Tuning a minibinder against a DUF3253 domain protein

A glutamine stands in the middle of the helical face studied here, with a cluster of glutamates to one side and a patch of nonpolar residues to the other. It belongs to the target, a DUF3253 domain-containing protein from an Anaerolineales bacterium. The binder is a 68-residue miniprotein that meets this face with two helices. All structures and binding changes described here are computed, and none comes from a laboratory measurement.

Target sequence: MSSKKYTKKISDEEVRETILQMCSAAGTDSSVKPEDIAIEIYPEEWQSVLKRVRLFAKQLALTNEIEILRKGQPVDPNDFKGLIRLRVTEAFLNGDNERANLSIA

Starting binder: QSLRRELRRLRLAMILQIRIIERLKARIQNASSSEERERLERRLERQTRQYERNFRRAEHIKEELQQQ

Predicted starting complex, target first:
């Protein structure tokens, strides 16, 4: 059996955390392309990670940690297509100490 | 204020980077192939450089805030 799913070695938590890290670094006045997140995770085969990045972006948007943007406008996390960008919410930034403390436990 | 907001986002980003870096180090130790290890080492280097940039920016902001 070939290891045709090399992306399985990249944990769901790693993908989720990378989305949040890159969006947090960009701030609420900027946005991040899913492709750039995928390239950061696995530059040699970044296309293989892109669907997972979009999947976790949806999950994070449904929990109001990020917004999914199309042409600069927030779109429905359950119904988006095409070129999107990701942006952290003020709600996530305002809770940053709580999330950081949880990671210590 | 924009400096305090930037410092808060940098601190959050750095906390998340520390977790990513720690996981990369553990995975490098347990890599099953040299190809996997080299991929992980390249990512670790990028994350470390980005962390250092964030740290320096955050220190600069803290100095500016203390002088106000």
């Amino acid at each position: 059996m070939s290891s045709k799913k090399y992306t399985k070695k990249i944990s769901d938590e790693e993908v989720r955390e990378t989305i949040l890290q890159m969006c947090s670094a960009a701030g609420t006045d900027s946005s991040v392309k899913p492709e750039d997140i995928a390239i950061e995770i696995y530059p040699e085969e970044w296309q293989s990670v892109l669907k997972r990045v979009r999947l976790f972006a949806k999950q994070l948007a449904l929990t109001n940690e990020i917004e999914i943007l199309r042409k600069g406008q927030p779109v429905d996390p359950n119904d988006f297509k095409g070129l999107i960008r990701l942006r952290v919410t003020e709600a996530f930034l305002n809770g940053d100490n709580e999330r950081a403390n949880l990671s210590i436990a | 204020q924009s400096l305090r907001r930037e410092l808060r986002r940098l601190r959050l980003a750095m906390i998340l980077q520390i977790r990513i870096i720690e996981r990369l180090k553990a995975r490098i130790q347990n890599a099953s192939s040299s190809e996997e290890r080299e991929r992980l080492e390249r990512r670790l280097e990028r994350q470390t450089r980005q962390y250092e940039r964030n740290f320096r920016r955050a220190e600069h902001i803290k100095e500016e805030l203390q002088q106000q």

At the outset, the binder's first helix lies along the target's E17, Q21, S24 and A25 and reaches F92 and L93, while its second helix offers arginines to the target's E14, E40 and E44. Each round mutates the working design, the best binder so far, and is compared with it.

The first round evaluates A13->K and R19->Q. This binder is predicted to bind more weakly and is set aside. Its A13 had rested against the target's A25, and its R19 had formed a salt bridge with the target's E17. The variant cannot be placed reliably, but lysine may crowd a close fit, and glutamine gives up the charge pairing.

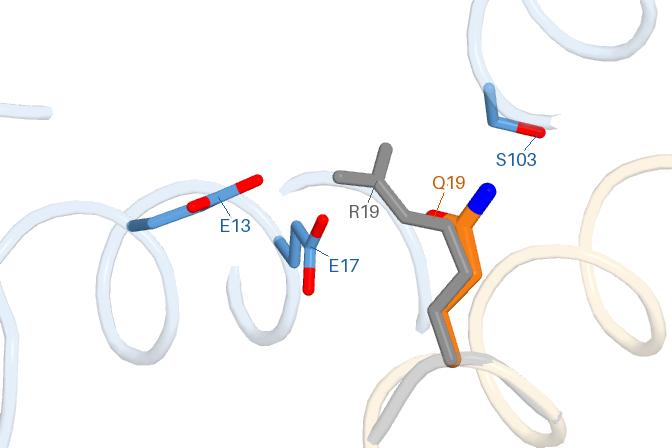
R19->Q laid onto the earlier pose near target E13, E17 and S103, with the old side chain gray, the new one orange and target residues blue. Each close-up shows one of several predicted models, with close polar atoms joined by dashes; the discussion ignores those that don't recur across predictions.

Our model suggests that E36->D with R46->L hinders recognition of the target, so neither is kept. Binder E36 had no lasting contact, whereas R46 held the target's E40 by a salt bridge and a backbone hydrogen bond. Leucine can make neither, which is the likelier cause, although no dependable pose emerges.

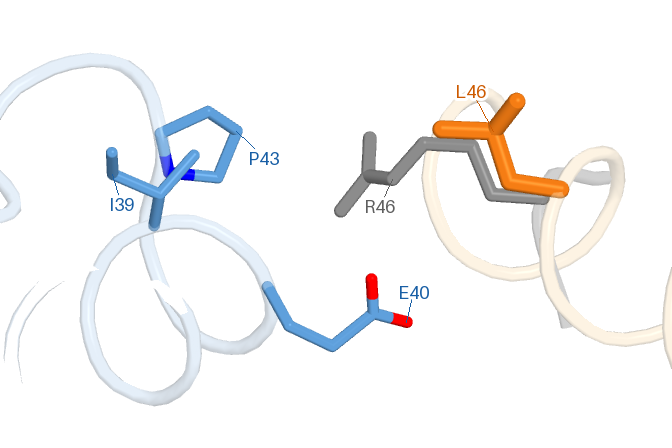
R46->L beside target I39, E40 and P43.

With L12->I, the binder is expected to bind much more tightly, and this becomes the working design. On the first helix, leucine lay against the target's S24 and F92, while isoleucine meets F92 and L93. The branched side chain may fit this nonpolar patch better, even though binder R43 loses hydrogen bonds to the target's T18 and E40.

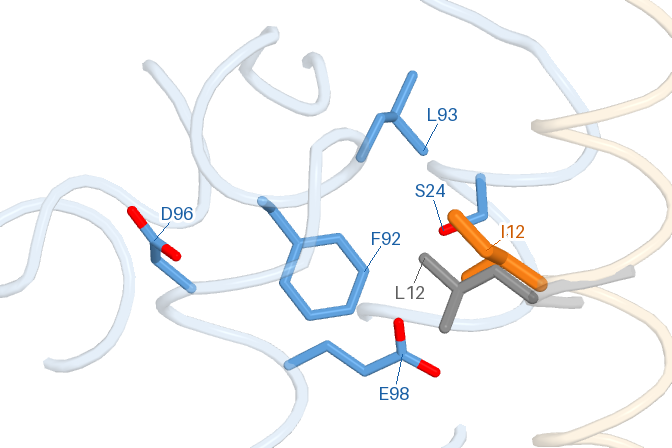
L12->I among target S24, F92, L93, D96 and E98.

For R5->L and A13->V, predicted binding improves, and both are carried forward. Position 5 goes from grazing the target's E90 to grazing N94. Valine keeps alanine's contacts with the target's S24 and A25, perhaps filling the space more fully, and binder R9 gains a hydrogen bond to the S24 backbone. Neither mutation can be credited alone.

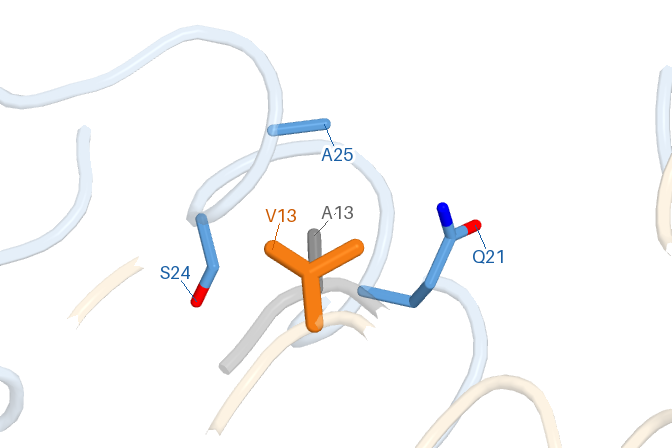
A13->V beside target Q21, S24 and A25.

The outcome of L5->E and S32->A is no real change in modelled binding, and the working design stands. Faint contacts with the target's N94 and, from the binder's loop, with K9 disappear. Both positions seem peripheral.

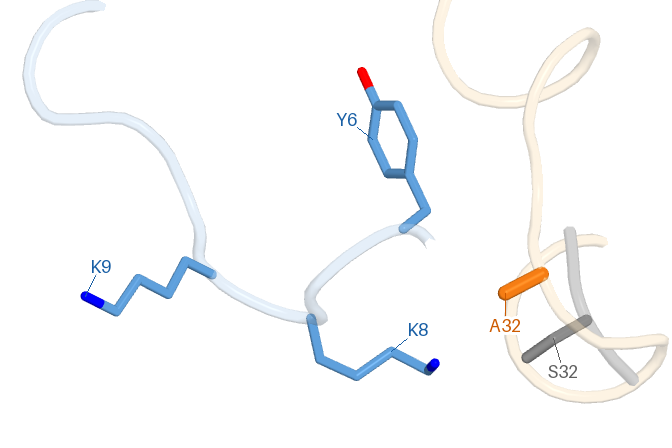
S32->A near target Y6, K8 and K9.

The next round evaluates R9->Y and Q17->Y. This binder is predicted to bind far more weakly and is discarded. Its R9 had hydrogen-bonded to the backbone of the target's S24 and A25, and its Q17 had leaned on the target's Q21. The variant finds no convincing pose. Rigid rings may be too bulky here, and tyrosine is unlikely to reproduce arginine's hold on the backbone.

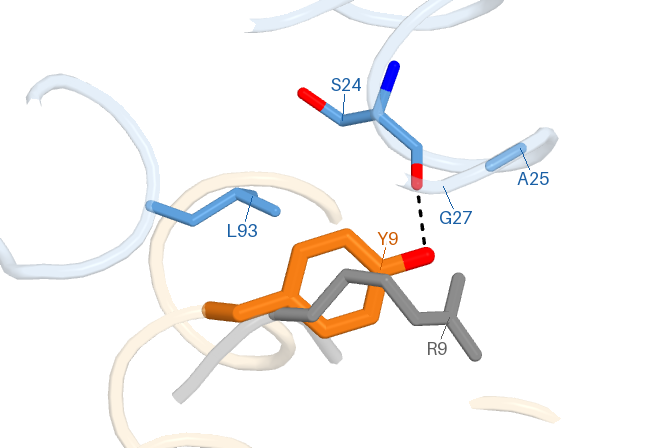
R9->Y near target S24, A25, G27 and L93.

Our model suggests that E36->G does not affect recognition, and it is not adopted. This second-helix glutamate had come to form a salt bridge with the target's K9. Glycine removes it, while binder R27 picks up the target's Y6, so the bridge is either minor or compensated.

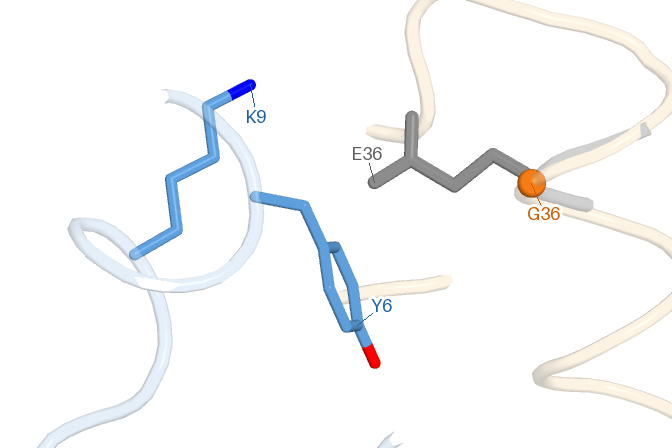
E36->G near target Y6 and K9.

With R19->E and I20->V, the binder is expected to bind much less tightly, and both are dropped. Position 19 exchanges its salt bridge to the target's E17 for a like charge beside it. The shorter valine touches E17 where isoleucine touched the target's Q21. Repulsion is the natural suspect, though lost packing may contribute.

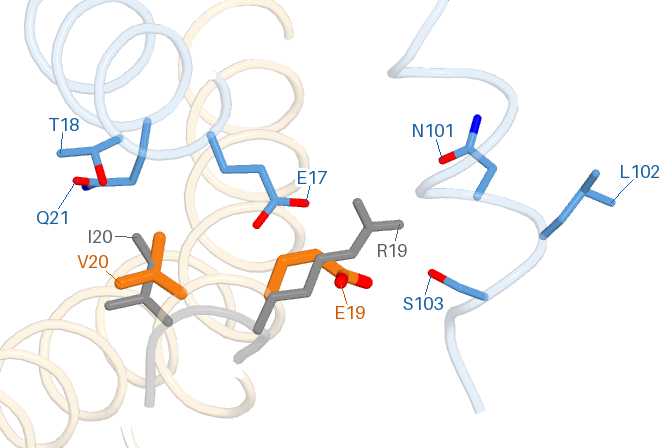
R19->E and I20->V with target E17, T18, Q21, N101, L102 and S103.

For R8->N and I12->E, predicted binding is essentially unaffected, leaving the working design in place. Asparagine trades arginine's packing against the target's L93 and N94 for a hydrogen bond to N94. Glutamate still lies against the target's F92 and L93 and, in a shifted pose, pairs with R99. That salt bridge may offset the cost of placing a charge by a nonpolar patch.

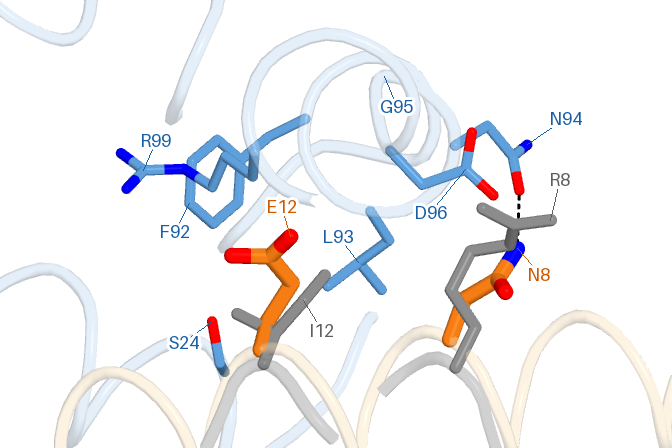
I12->E and R8->N with target S24, F92, L93, N94, G95, D96 and R99.

The outcome of Q17->S and E35->R is a predicted gain in binding, and the pair joins the working design. Position 35 has no stable contact before or after. Serine hydrogen-bonds to the target's Q21, which glutamine only packed against, and binder Q47 now bonds to Q21 too. The smaller residue plausibly makes room for this network, though it is not tested alone.

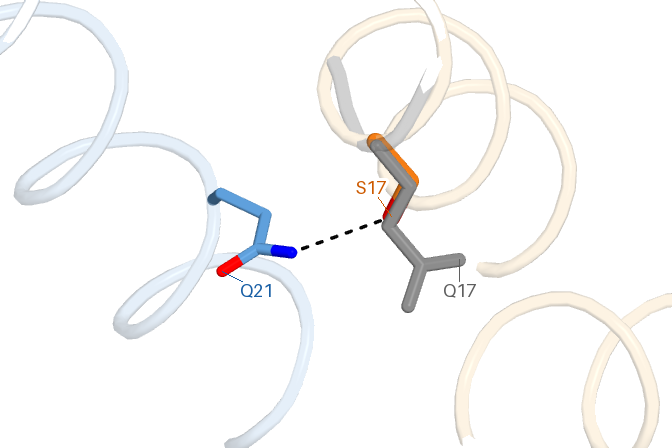
Q17->S beside target Q21.

The following round evaluates I20->V and Q47->E. This binder is predicted to bind more weakly and is not retained. Valine scarcely reaches the target's Q21, against which isoleucine packed. Glutamate keeps the hydrogen bond to Q21 but replaces the one to the target's E40 with a clash of like charges. Either change could be responsible.

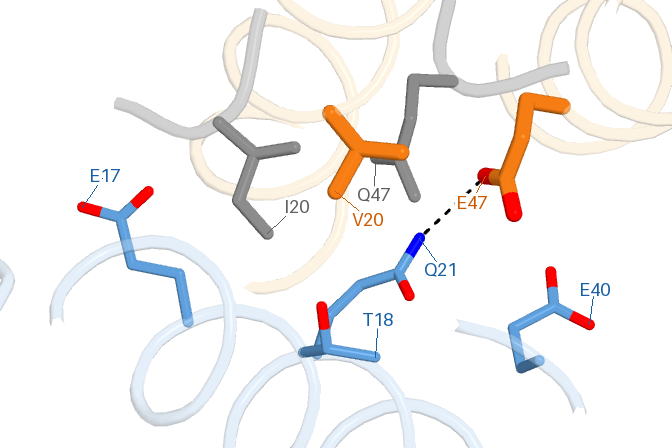
Q47->E and I20->V with target E17, T18, Q21 and E40.

Our model suggests that R11->E with L16->N hinders recognition, so the working design is unchanged. Position 11 stays clear of the target. Leucine had spanned the target's E17, L20 and Q21, but asparagine reaches only Q21, and binder R19 loses its bridge to E17. The central contact probably needs a larger nonpolar side chain.

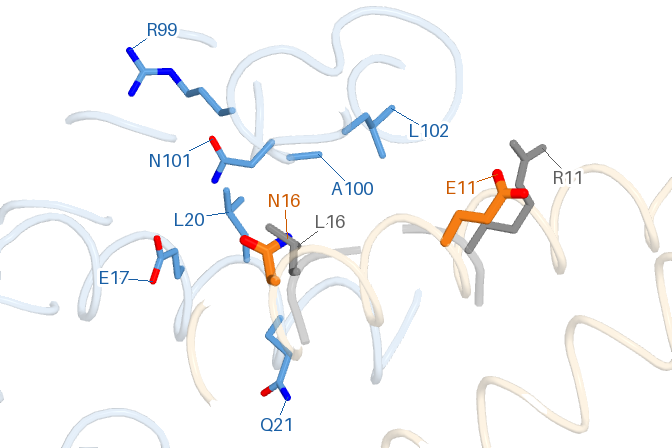
L16->N and R11->E with target E17, L20, Q21, R99, A100, N101 and L102.

With R39->I and Q47->N, the binder is expected to bind about as tightly, and neither is taken up. Isoleucine gives up arginine's hydrogen bonds to the target's Y6 and I41 and its contact with E44, but still packs against Y6 and Y42. Asparagine keeps the bond to the target's E40 while losing Q21. These lost bonds appear dispensable.

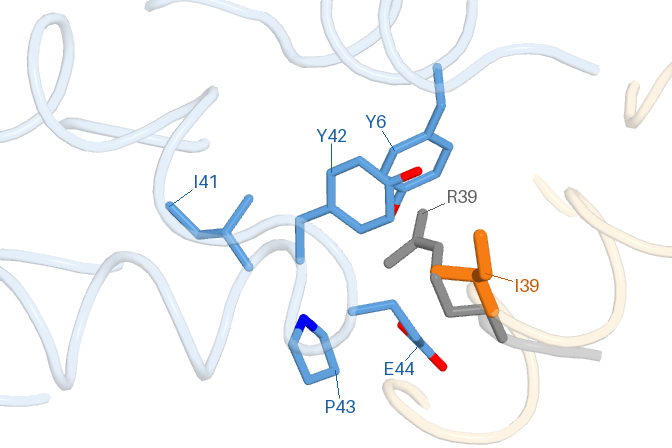
R39->I among target Y6, I41, Y42, P43 and E44.

For S32->K, modelled binding is unaffected, and serine stays. It had only brushed the target's K9, and lysine makes no persistent contact. Binder E36 also loses its bridge to K9, again suggesting that this edge matters little.

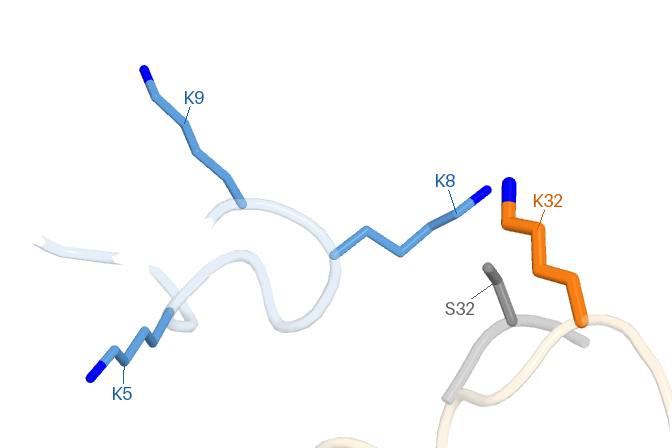
S32->K near target K5, K8 and K9.

The outcome of R8->Q is no real change in predicted binding, so arginine remains. It had packed against and hydrogen-bonded to the target's L93 and N94, while glutamine only skims L93. The contacts do not explain why so much can go at so little cost.

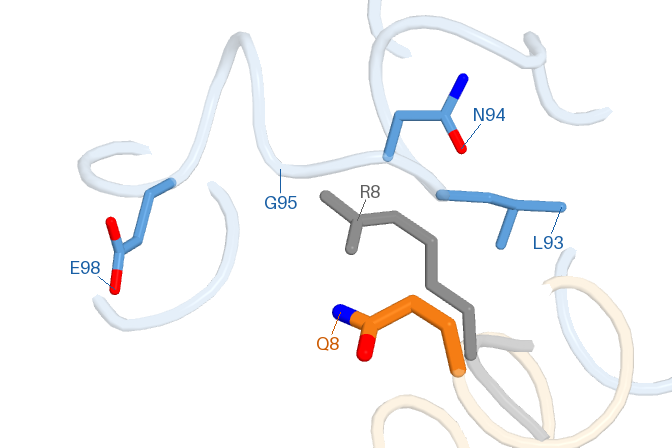
R8->Q near target L93, N94, G95 and E98.

Another round evaluates L16->R and R19->H. This binder is predicted to bind far more weakly and is rejected. No trustworthy pose results. Arginine would put a charge where leucine covered the target's L20, and histidine, shorter and mostly neutral, is unlikely to sustain the salt bridge to the target's E17.

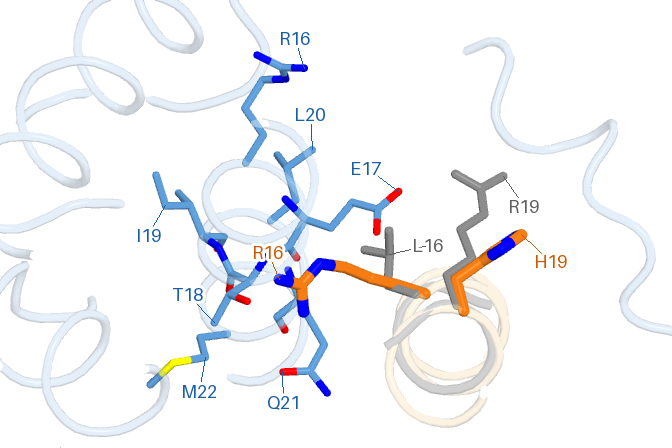
L16->R and R19->H laid onto the earlier pose, with target R16, E17, T18, I19, L20, Q21 and M22.

Our model suggests that R39->L with R43->S enhances recognition, and both are kept. Leucine leaves the target's Y6, I41 and Y42 to lie against P43 and E44. Serine surrenders arginine's salt bridges to the target's E14 and E40 and its hydrogen bond to T18, and only grazes P43. Meanwhile, binder I20 gains contact with the target's T18, and binder L5 with E90 and L93. Removing the long arginines may let the helices settle more closely, though the mutations' shares cannot be separated.

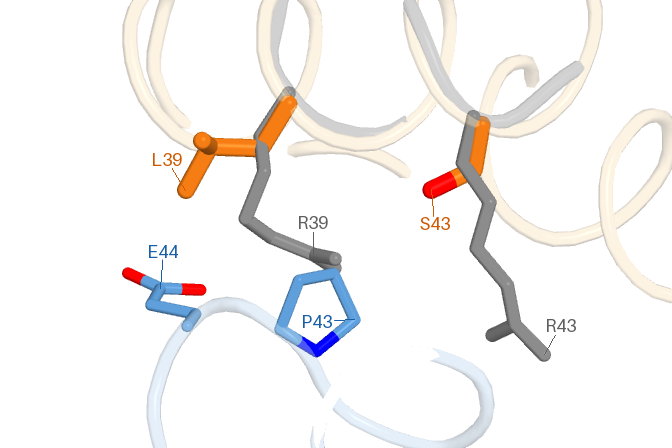
R39->L and R43->S beside target P43 and E44, with the old binder laid onto the new pose.

This design is the best overall. It carries R5->L, L12->I, A13->V, Q17->S, E35->R, R39->L and R43->S, has a confidently modelled interface, and is predicted to bind far better than the starting binder.

Final binder: QSLRLELRRLRIVMILSIRIIERLKARIQNASSSRERELLERSLERQTRQYERNFRRAEHIKEELQQQ

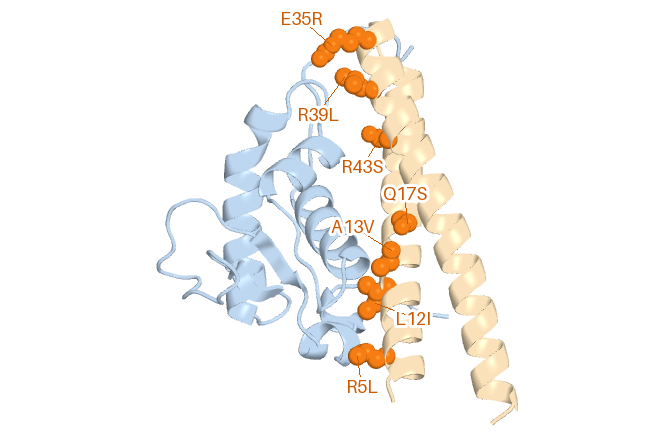
The final complex, with the target pale blue, the binder pale orange and side chains that differ from the start as orange spheres.

Against this target, the predictions favor a nonpolar stripe along the binder's first helix: I12 on the target's F92 and L93, V13 on S24 and A25, L16 on L20 and Q21, and I20 on T18 and Q21. They favor small or neutral polar partners for the target's Q21, such as binder S17 and Q47. They also favor keeping binder R9 at the backbone of the target's S24 and A25, R19 at its E17, and R46 at its E40. Arginine is not needed everywhere, since leucine and serine serve well at binder positions 39 and 43, and positions 8, 32 and 36 tolerate change.

The features to avoid are inferred from paired mutations. They are acids facing the target's E17 or E40, loss of the charge at binder position 19 or 46, polar or charged residues at 16, a shorter side chain at 20, lysine at 13, and aromatic bulk at 9 and 17.